# Fitting a nanobody to a mixed polar and hydrophobic site

A binder that covers a protein surface must shield its hydrophobic side chains from water while leaving its polar groups with suitable partners. One site on 4a-hydroxytetrahydrobiopterin dehydratase from Pichia sorbitophila posed both problems: its helices displayed leucine and methionine among charged residues, beside a polar N-terminal loop. The binder was a 126-residue nanobody, numbered here sequentially along its chain. All structures and binding effects were computed rather than measured.

Target sequence: MSMNSNKAVREVLGKGAINELLLKLNYNRKNPTWKLVAYENTNKSGCCLESSLKFRNFSRTWDFLNSVAGVAHKAHHHPTIVTTYNQVSITTTTHDADNQVTMLDILLAEAINHEFDLLKEKQT

Starting nanobody: EVQLVESGGGLVQAGDSLRLSCTASGRIFDTRPTAWFRQAPGKEREFVSVINWKFGFTDYADSVRGRFSISADSAKNTVYLQMNSLKPEDTAVYYCAVTRDNGVLQRYGDEEFYHWGQGTQVTVSS

Predicted starting complex, target first:
């Protein structure tokens, strides 16, 4: 029985590679946009991708967050989400890659961008 | 509605090369991971290679890494599998497949792929 492996997506990306990927991820976008952020939290260090968003109201916020939950569930890769009323902060890192950014984080961010775009089309 | 058509299979000798093509009936490859799978007689279908062309990400099964190369031409809506240094154990029907959506793949199980081609036979003789 062959093993289905996706090990390459978990390889730690160097800062230069991340910056080039962020140019592609953020190309022609006002929202969402993503940045590389140093991550330090109780004996942990590393980096993550972060995006901050503001919505019209609570209902629109949770339409988006529910779609993000769906994407994360299918991906088996889960972001940190902090939300208050209509404001959202999303960060993603790969914990089992020493809390560094990998292709999983880039691909999750792109999937989140796609869900944002779909929701924006419905609201306009 | 999406239709995938593989071509380029054939009978070759060990050590030879072949290039497979997979053409889609719609503009689908630019955002969806596309993979090659293969199935030998009496065996389960197994993952061979995958590509995400937007970010230039590719991956391979260990059994073909270094010998096979996946690429895409989005203008032609076509994905290629260049197979070098072919071995008799590469004998199989090769299928191309795409995912249902733009999701992130962590595993390359065939359950993650929604649209499948009909396959092209590759036979490598000793």
């Amino acid at each position: 029985m062959s093993m289905n492996s996706n090990k390459a997506v978990r390889e730690v990306l160097g800062k230069g590679a991340i910056n080039e990927l962020l140019l592609k991820l953020n190309y022609n976008r006002k929202n969402p946009t993503w940045k590389l952020v140093a991550y330090e939290n109780t004996n942990k260090s590393g980096c993550c991708l972060e995006s901050s968003l503001k919505f019209r109201n609570f209902s629109r916020t949770w339409d988006f967050l529910n779609s993000v939950a769906g994407v994360a569930h299918k991906a088996h890769h889960h972001p940190t989400i902090v939300t208050t009323y209509n404001q959202v902060s999303i960060t993603t890192t790969t914990h089992d890659a020493d809390n560094q950014v990998t292709m999983l984080d880039i691909l999750l961010a792109e999937a989140i961008n796609h869900e944002f775009d779909l929701l924006k089309e419905k609201q306009t | 509605e999406v239709q995938l058509v593989e071509s380029g299979g054939g009978l070759v000798q060990a050590g030879d090369s072949l290039r497979l093509s997979c053409t889609a009936s719609g503009r689908i490859f630019d955002t969806r991971p596309t993979a090659w799978f293969r199935q030998a007689p009496g065996k389960e279908r197994e993952f061979v290679s995958v590509i995400n062309w937007k970010f230039g990400f590719t991956d391979y099964a260990d059994s073909v890494r270094g010998r096979f190369s996946i690429s895409a031409d989005s203008a032609k809506n076509t994905v290629y599998l260049q197979m070098n240094s072919l071995k008799p154990e590469d004998t199989a029907v090769y299928y191309c497949a795409v995912t249902r959506d733009n999701g992130v793949l962590q595993r390359y199980g065939d359950e993650e792929f929604y649209h499948w081609g009909q396959g092209t036979q590759v036979t490598v003789s000793s």

In the starting model, F55 in the binder's CDR2 lay against the target's L21, K24, L25, M103, I106, L107 and E110. Binder K54 formed a salt bridge with target E110, as did binder D101 with target K74, and CDR3 reached the N-terminal loop. At each step, a script made swaps in the best design so far, called the current lead.

## Step 1: N102Y

The binder's N102, in CDR3, only grazed the target's A111 and H114. Replacing it with tyrosine raised predicted affinity, and the variant became the current lead. Y102 packed against H114, although binder Y108 lost its contact with target S5. The broad aromatic ring probably covered this helical surface better than a short amide could.

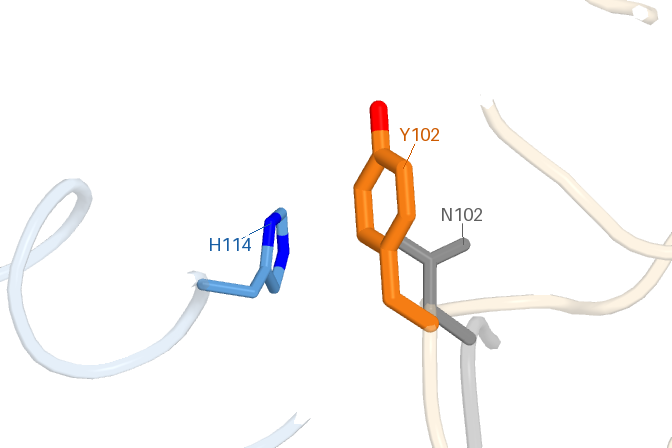
N102Y beside target H114, with the old side chain gray, the new one orange and target residues blue. Throughout, dashed lines are the polar contacts of just the one model drawn; the text goes by what most predictions agree on, which may be fewer bonds.

## Step 2: F57L

In CDR2, F57 rested on the target's N6, A8, V9 and M103. With leucine in its place, predicted affinity fell, and the swap was discarded. L57 merely brushed target V9, M103 and L107, and the neighboring binder residue F55 lost contact with target L25. Leucine was hydrophobic too, but apparently lacked the reach and flat face needed to fill this space.

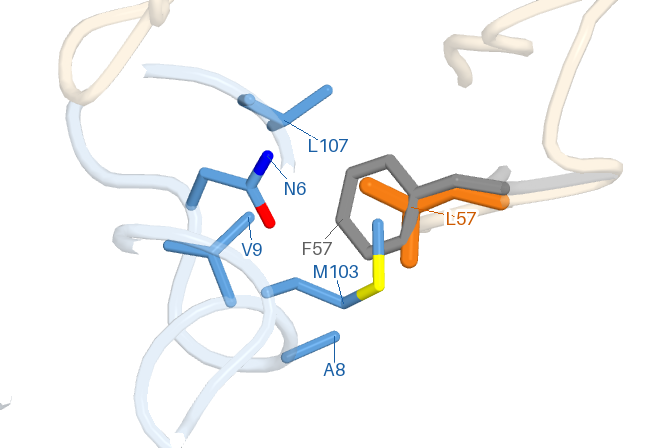
F57L with target N6, A8, V9, M103 and L107.

## Step 3: F57H and V104N

This step replaced the same phenylalanine with histidine and changed CDR3's V104, which packed on the target's A75, L107 and L108, to asparagine. Predicted affinity held steady, so neither swap was kept.

H57 retained the packing on target A8, V9 and M103, consistent with a preference for a flat ring. N104 lay against target H76 and made a backbone-to-backbone hydrogen bond with K74. A hydrogen bond to the backbone of target A75 passed from binder Q106 to the backbone of L105. Because the swaps came together, a gain from one could have hidden a loss from the other.

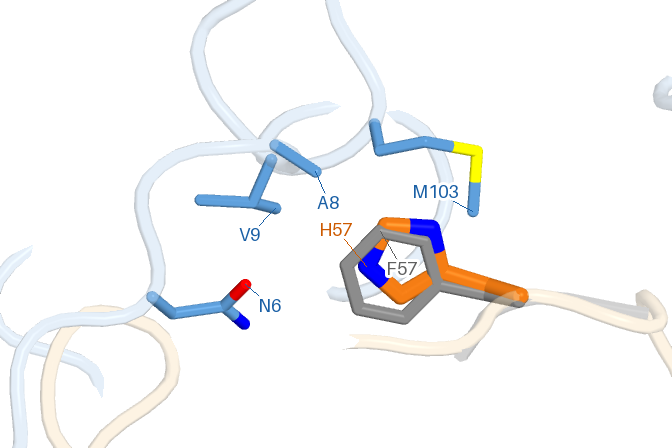
F57H with target N6, A8, V9 and M103.

## Step 4: Y102N and R107N

Binder Y102, which packed on target H114, was returned to asparagine. Alongside it, CDR3's R107, in only faint contact with target N4 and H76, also became asparagine. Predicted affinity dropped, and the current lead stood.

N102 packed on H114 and hydrogen-bonded to target E115, while N107 just skimmed target N6. Given step 1, losing the tyrosine was a likely cause despite the added hydrogen bond, but a contribution from R107N could not be excluded.

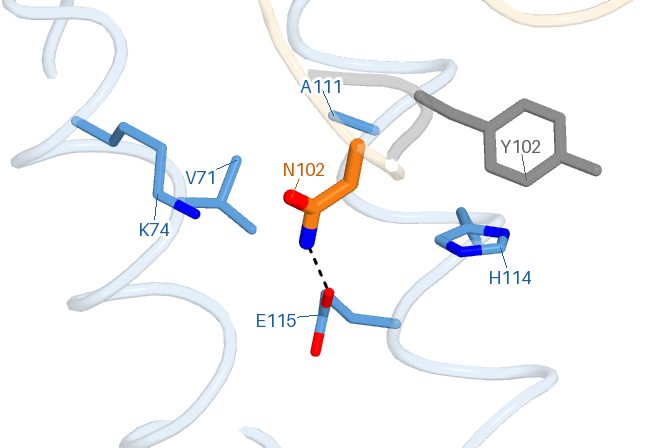
Y102N among target V71, K74, A111, H114 and E115.

## Step 5: T31G and P33F

Neither T31 nor P33, both in CDR1, had any lasting contact with the target. When they became glycine and phenylalanine, respectively, predicted affinity rose, and both swaps were carried forward.

F33 packed on target L107, and G31 came just within reach of target E110. Covering a leucine with an aromatic ring offered a plausible explanation. However, adding glycine and removing proline could also have changed the loop's flexibility, and neither swap was tested alone.

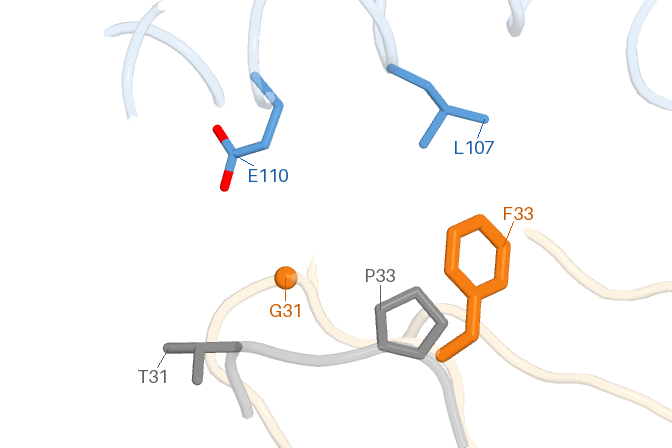
T31G and P33F near target L107 and E110.

## Step 6: T58L

CDR2's T58 lightly touched the target's A8. Leucine left predicted affinity essentially unchanged and was not adopted. L58 found no consistent partner on the target, so its extra hydrophobic surface presumably had nothing to cover.

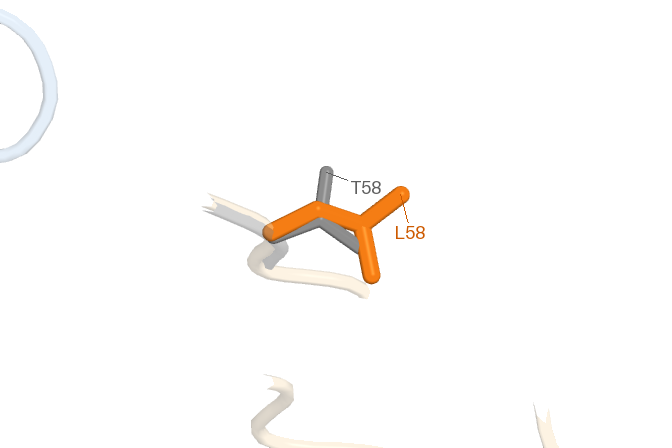
T58L, with no target residue close enough to be drawn.

## Step 7: Q106D

Q106, in CDR3, hydrogen-bonded to the target's R10 and to the backbone of A75 and H76, and it packed on target L104. Exchanging it for aspartate made little difference to predicted affinity, and glutamine stayed.

D106 gave up those contacts and formed a hydrogen bond to target N6 through its backbone. The glutamine's bonds may have been worth little overall, since polar groups must surrender bonds to water when they pair at an interface.

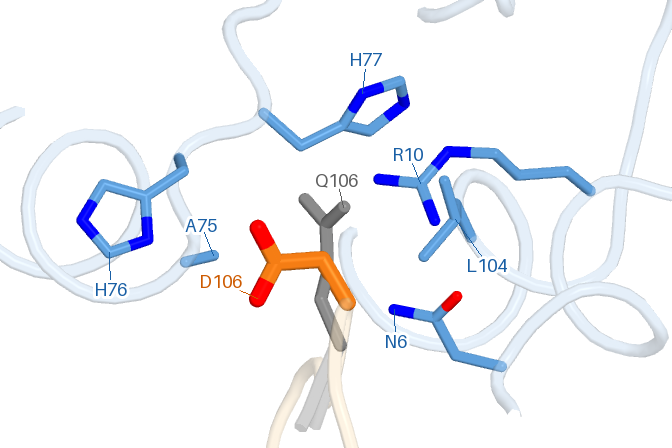
Q106D with target N6, R10, A75, H76, H77 and L104.

## Step 8: G103S

The binder's G103, in CDR3, barely reached target L107. Predicted affinity was about the same with serine, so the current lead was retained.

S103 packed on target K74, and the nanobody shifted on the site. Binder Y102 moved from target H114 to L107 and A111, binder R100 settled against H114, and binder V104 lost its packing on target A75 and L107. The gains and losses seemed to balance.

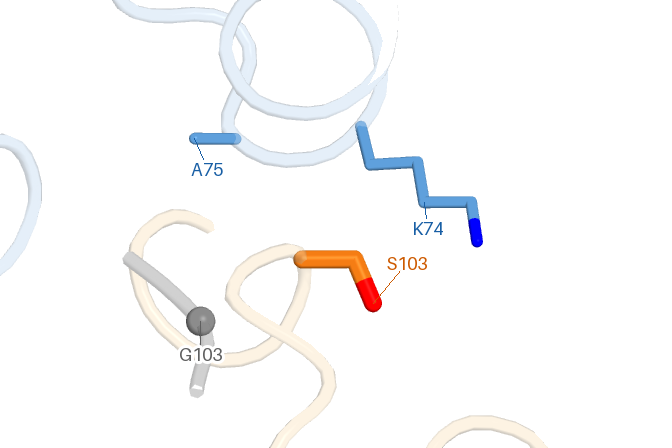
G103S near target K74 and A75, with the old binder laid onto the new pose.

## Step 9: E112P

E112, farther along CDR3, made only glancing contact with the target's K74. A swap to proline neither raised nor lowered predicted affinity appreciably and was set aside.

P112 had no regular contact with the target, and the binder's R100, Y102 and V104 changed contacts as they had in step 8. The glutamate's loose approach to the lysine had apparently contributed little.

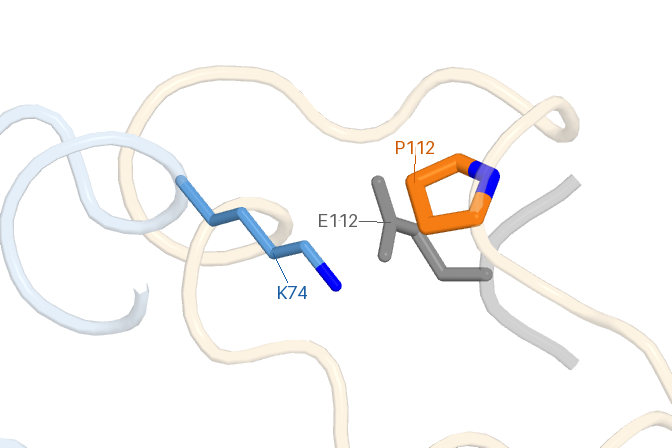
E112P near target K74.

## Step 10: N52V

N52, in CDR2, sat at the edge of contact with target L107. Valine brought a rise in predicted affinity, and this design became the current lead.

V52 also touched L107 only lightly, while binder D59 regained the packing on target A8 seen at the start. A nonpolar side chain may have suited the leucine's surroundings better than an amide, although the contacts did not clearly explain the gain.

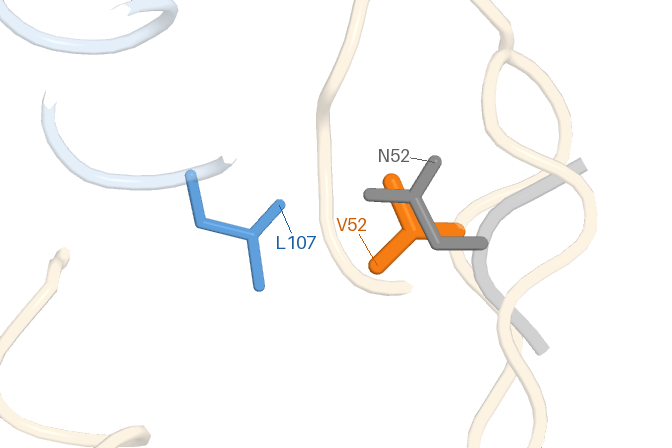
N52V beside target L107.

## Step 11: G103S

In the new lead, binder G103 grazed the target's K74 and A75, and serine was tried again. Predicted affinity stayed level, and the swap was dropped. This time S103 only brushed K74, suggesting that its hydroxyl had found no useful partner.

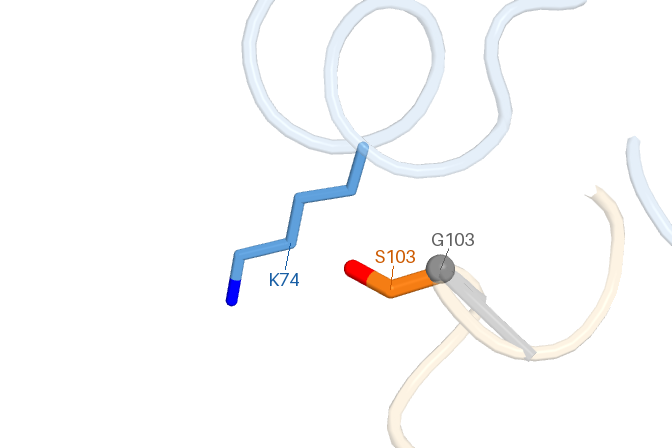
G103S beside target K74.

## Step 12: G103A

The same glycine, still loosely touching target K74 and A75, was next replaced with alanine. Predicted affinity hardly moved, so glycine remained. A103 made only slight contact with K74. The loop evidently had room for a methyl group but gained little from it.

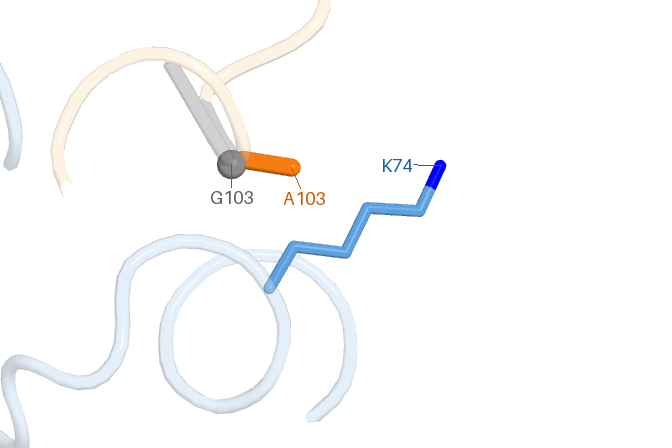
G103A beside target K74.

## Step 13: E112Y

Binder E112, still in marginal contact with target K74, was changed to tyrosine. Predicted affinity increased, and Y112 joined the current lead.

The tyrosine likewise barely met K74, so direct contacts did not account for the result. Removing the negative charge seemed an insufficient explanation, because proline had done that in an earlier lead without benefit. The ring might instead have helped support the conformation of CDR3.

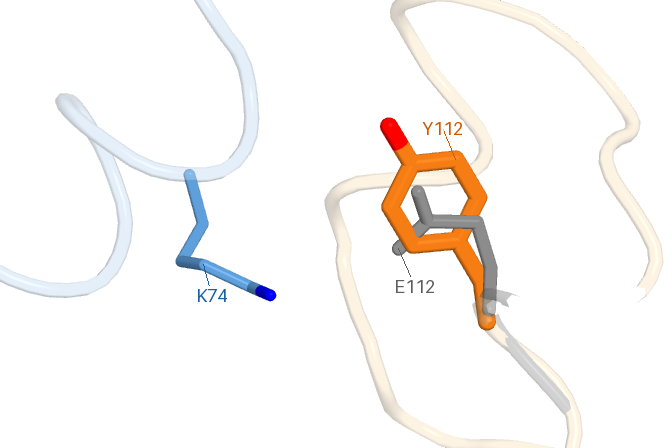
E112Y near target K74.

## Step 14: L105I

L105, in CDR3, packed on the target's A75, L104 and L107, and its backbone hydrogen-bonded to target N6. Its isomer isoleucine lowered predicted affinity and was rejected.

I105 kept no stable contact with the target. Binder Q106 also changed partners, trading its hydrogen bonds to the target's K74 backbone and H76 side chain for bonds to R10 and the backbone of A75 and H76. Isoleucine branches closer to the main chain than leucine, which probably spoiled both the side chain's fit and the local loop geometry.

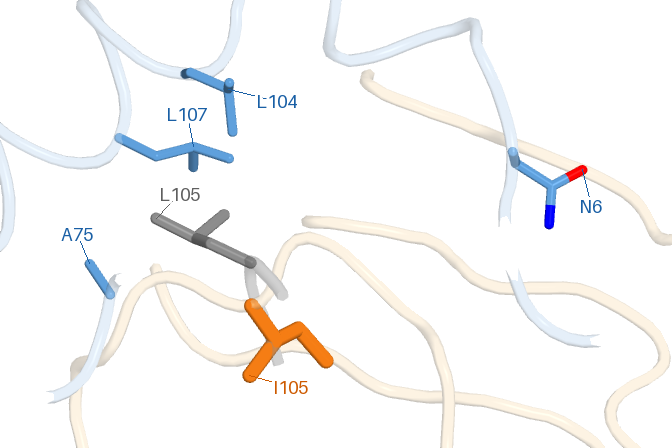
L105I with target N6, A75, L104 and L107.

## Step 15: G103E

Binder G103, now just touching target K74, was replaced with glutamate. Predicted affinity showed no clear change, and the current lead was kept.

E103 hydrogen-bonded to target H76, and binder Y102 gained packing on target A75. Meanwhile, binder L105 lost its packing on A75, and binder Q106 exchanged its bonds to H76 and the K74 backbone for one to the A75 backbone. The new interactions appeared to replace existing ones rather than add to them.

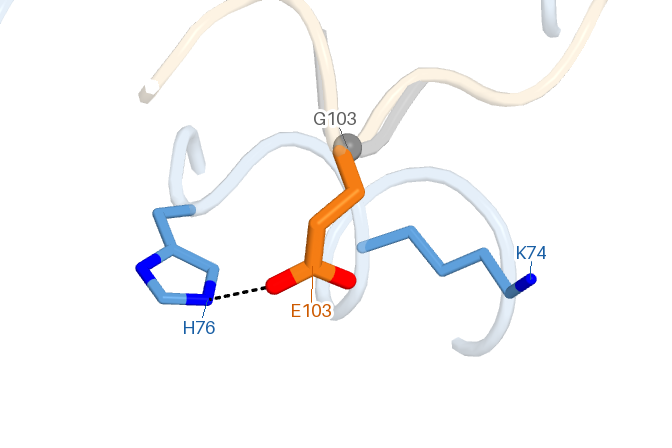
G103E with target K74 and H76.

## Step 16: Q106Y

Binder Q106 packed on target H76 and hydrogen-bonded to it and to the backbone of K74, while its own backbone bonded to target N6. With tyrosine here, predicted affinity was much as before, and the swap was not retained.

Y106 packed on target M3 and H76 and made a backbone-to-backbone hydrogen bond with N4. Together with the aspartate result, this suggested that the position could meet the target in several comparable ways.

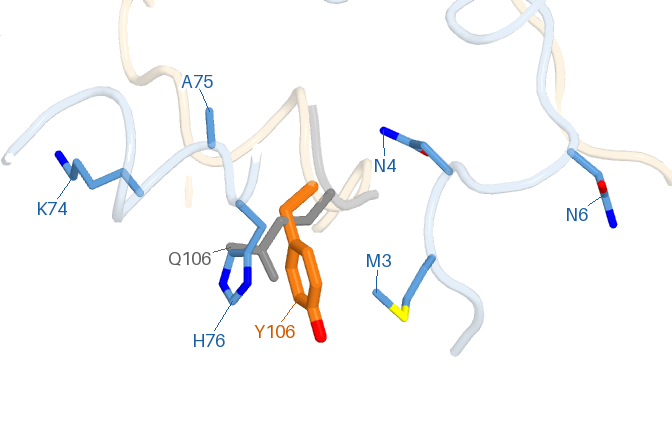
Q106Y with target M3, N4, N6, K74, A75 and H76.

## What this target wants from a binder

The best design overall came from step 13 and carried T31G, P33F, N52V, N102Y and E112Y. Its predicted affinity was far above that of the starting nanobody, and its interface was modelled with confidence.

Final nanobody: EVQLVESGGGLVQAGDSLRLSCTASGRIFDGRFTAWFRQAPGKEREFVSVIVWKFGFTDYADSVRGRFSISADSAKNTVYLQMNSLKPEDTAVYYCAVTRDYGVLQRYGDEYFYHWGQGTQVTVSS

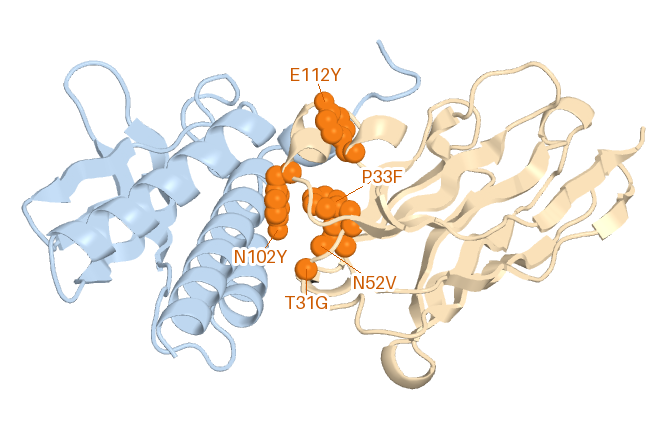
The whole final complex, with the target pale blue, the binder pale orange and side chains that differ from the start as orange spheres.

The predictions favored nonpolar cover around the target's L107, supplied in the final model by binder F33, V52, F55 and L105. They favored a flat ring at binder position 57, over target A8, V9 and M103, and leucine at position 105, against target A75, L104 and L107. Tyrosine was preferred at binder position 102, where it finally packed on target V71 and A111 while binder R100 engaged H114. It was also preferred at position 112, for reasons the contacts left unclear.

The polar contacts included salt bridges from binder K54 to target E110 and from binder D101 to target K74, along with hydrogen bonds from the CDR3 backbone to target N6. Like F55, the charged residues were never varied, so their individual worth remained untested. Binder positions 58, 103 and 106 tolerated the swaps tried without a predicted gain.

The predictions argued against leucine at position 57, isoleucine at 105 and, most likely, a return to asparagine at 102. They favored hydrophobic side chains whose shape matched the target surface, and gave little reward for simply exchanging one hydrogen bond for another.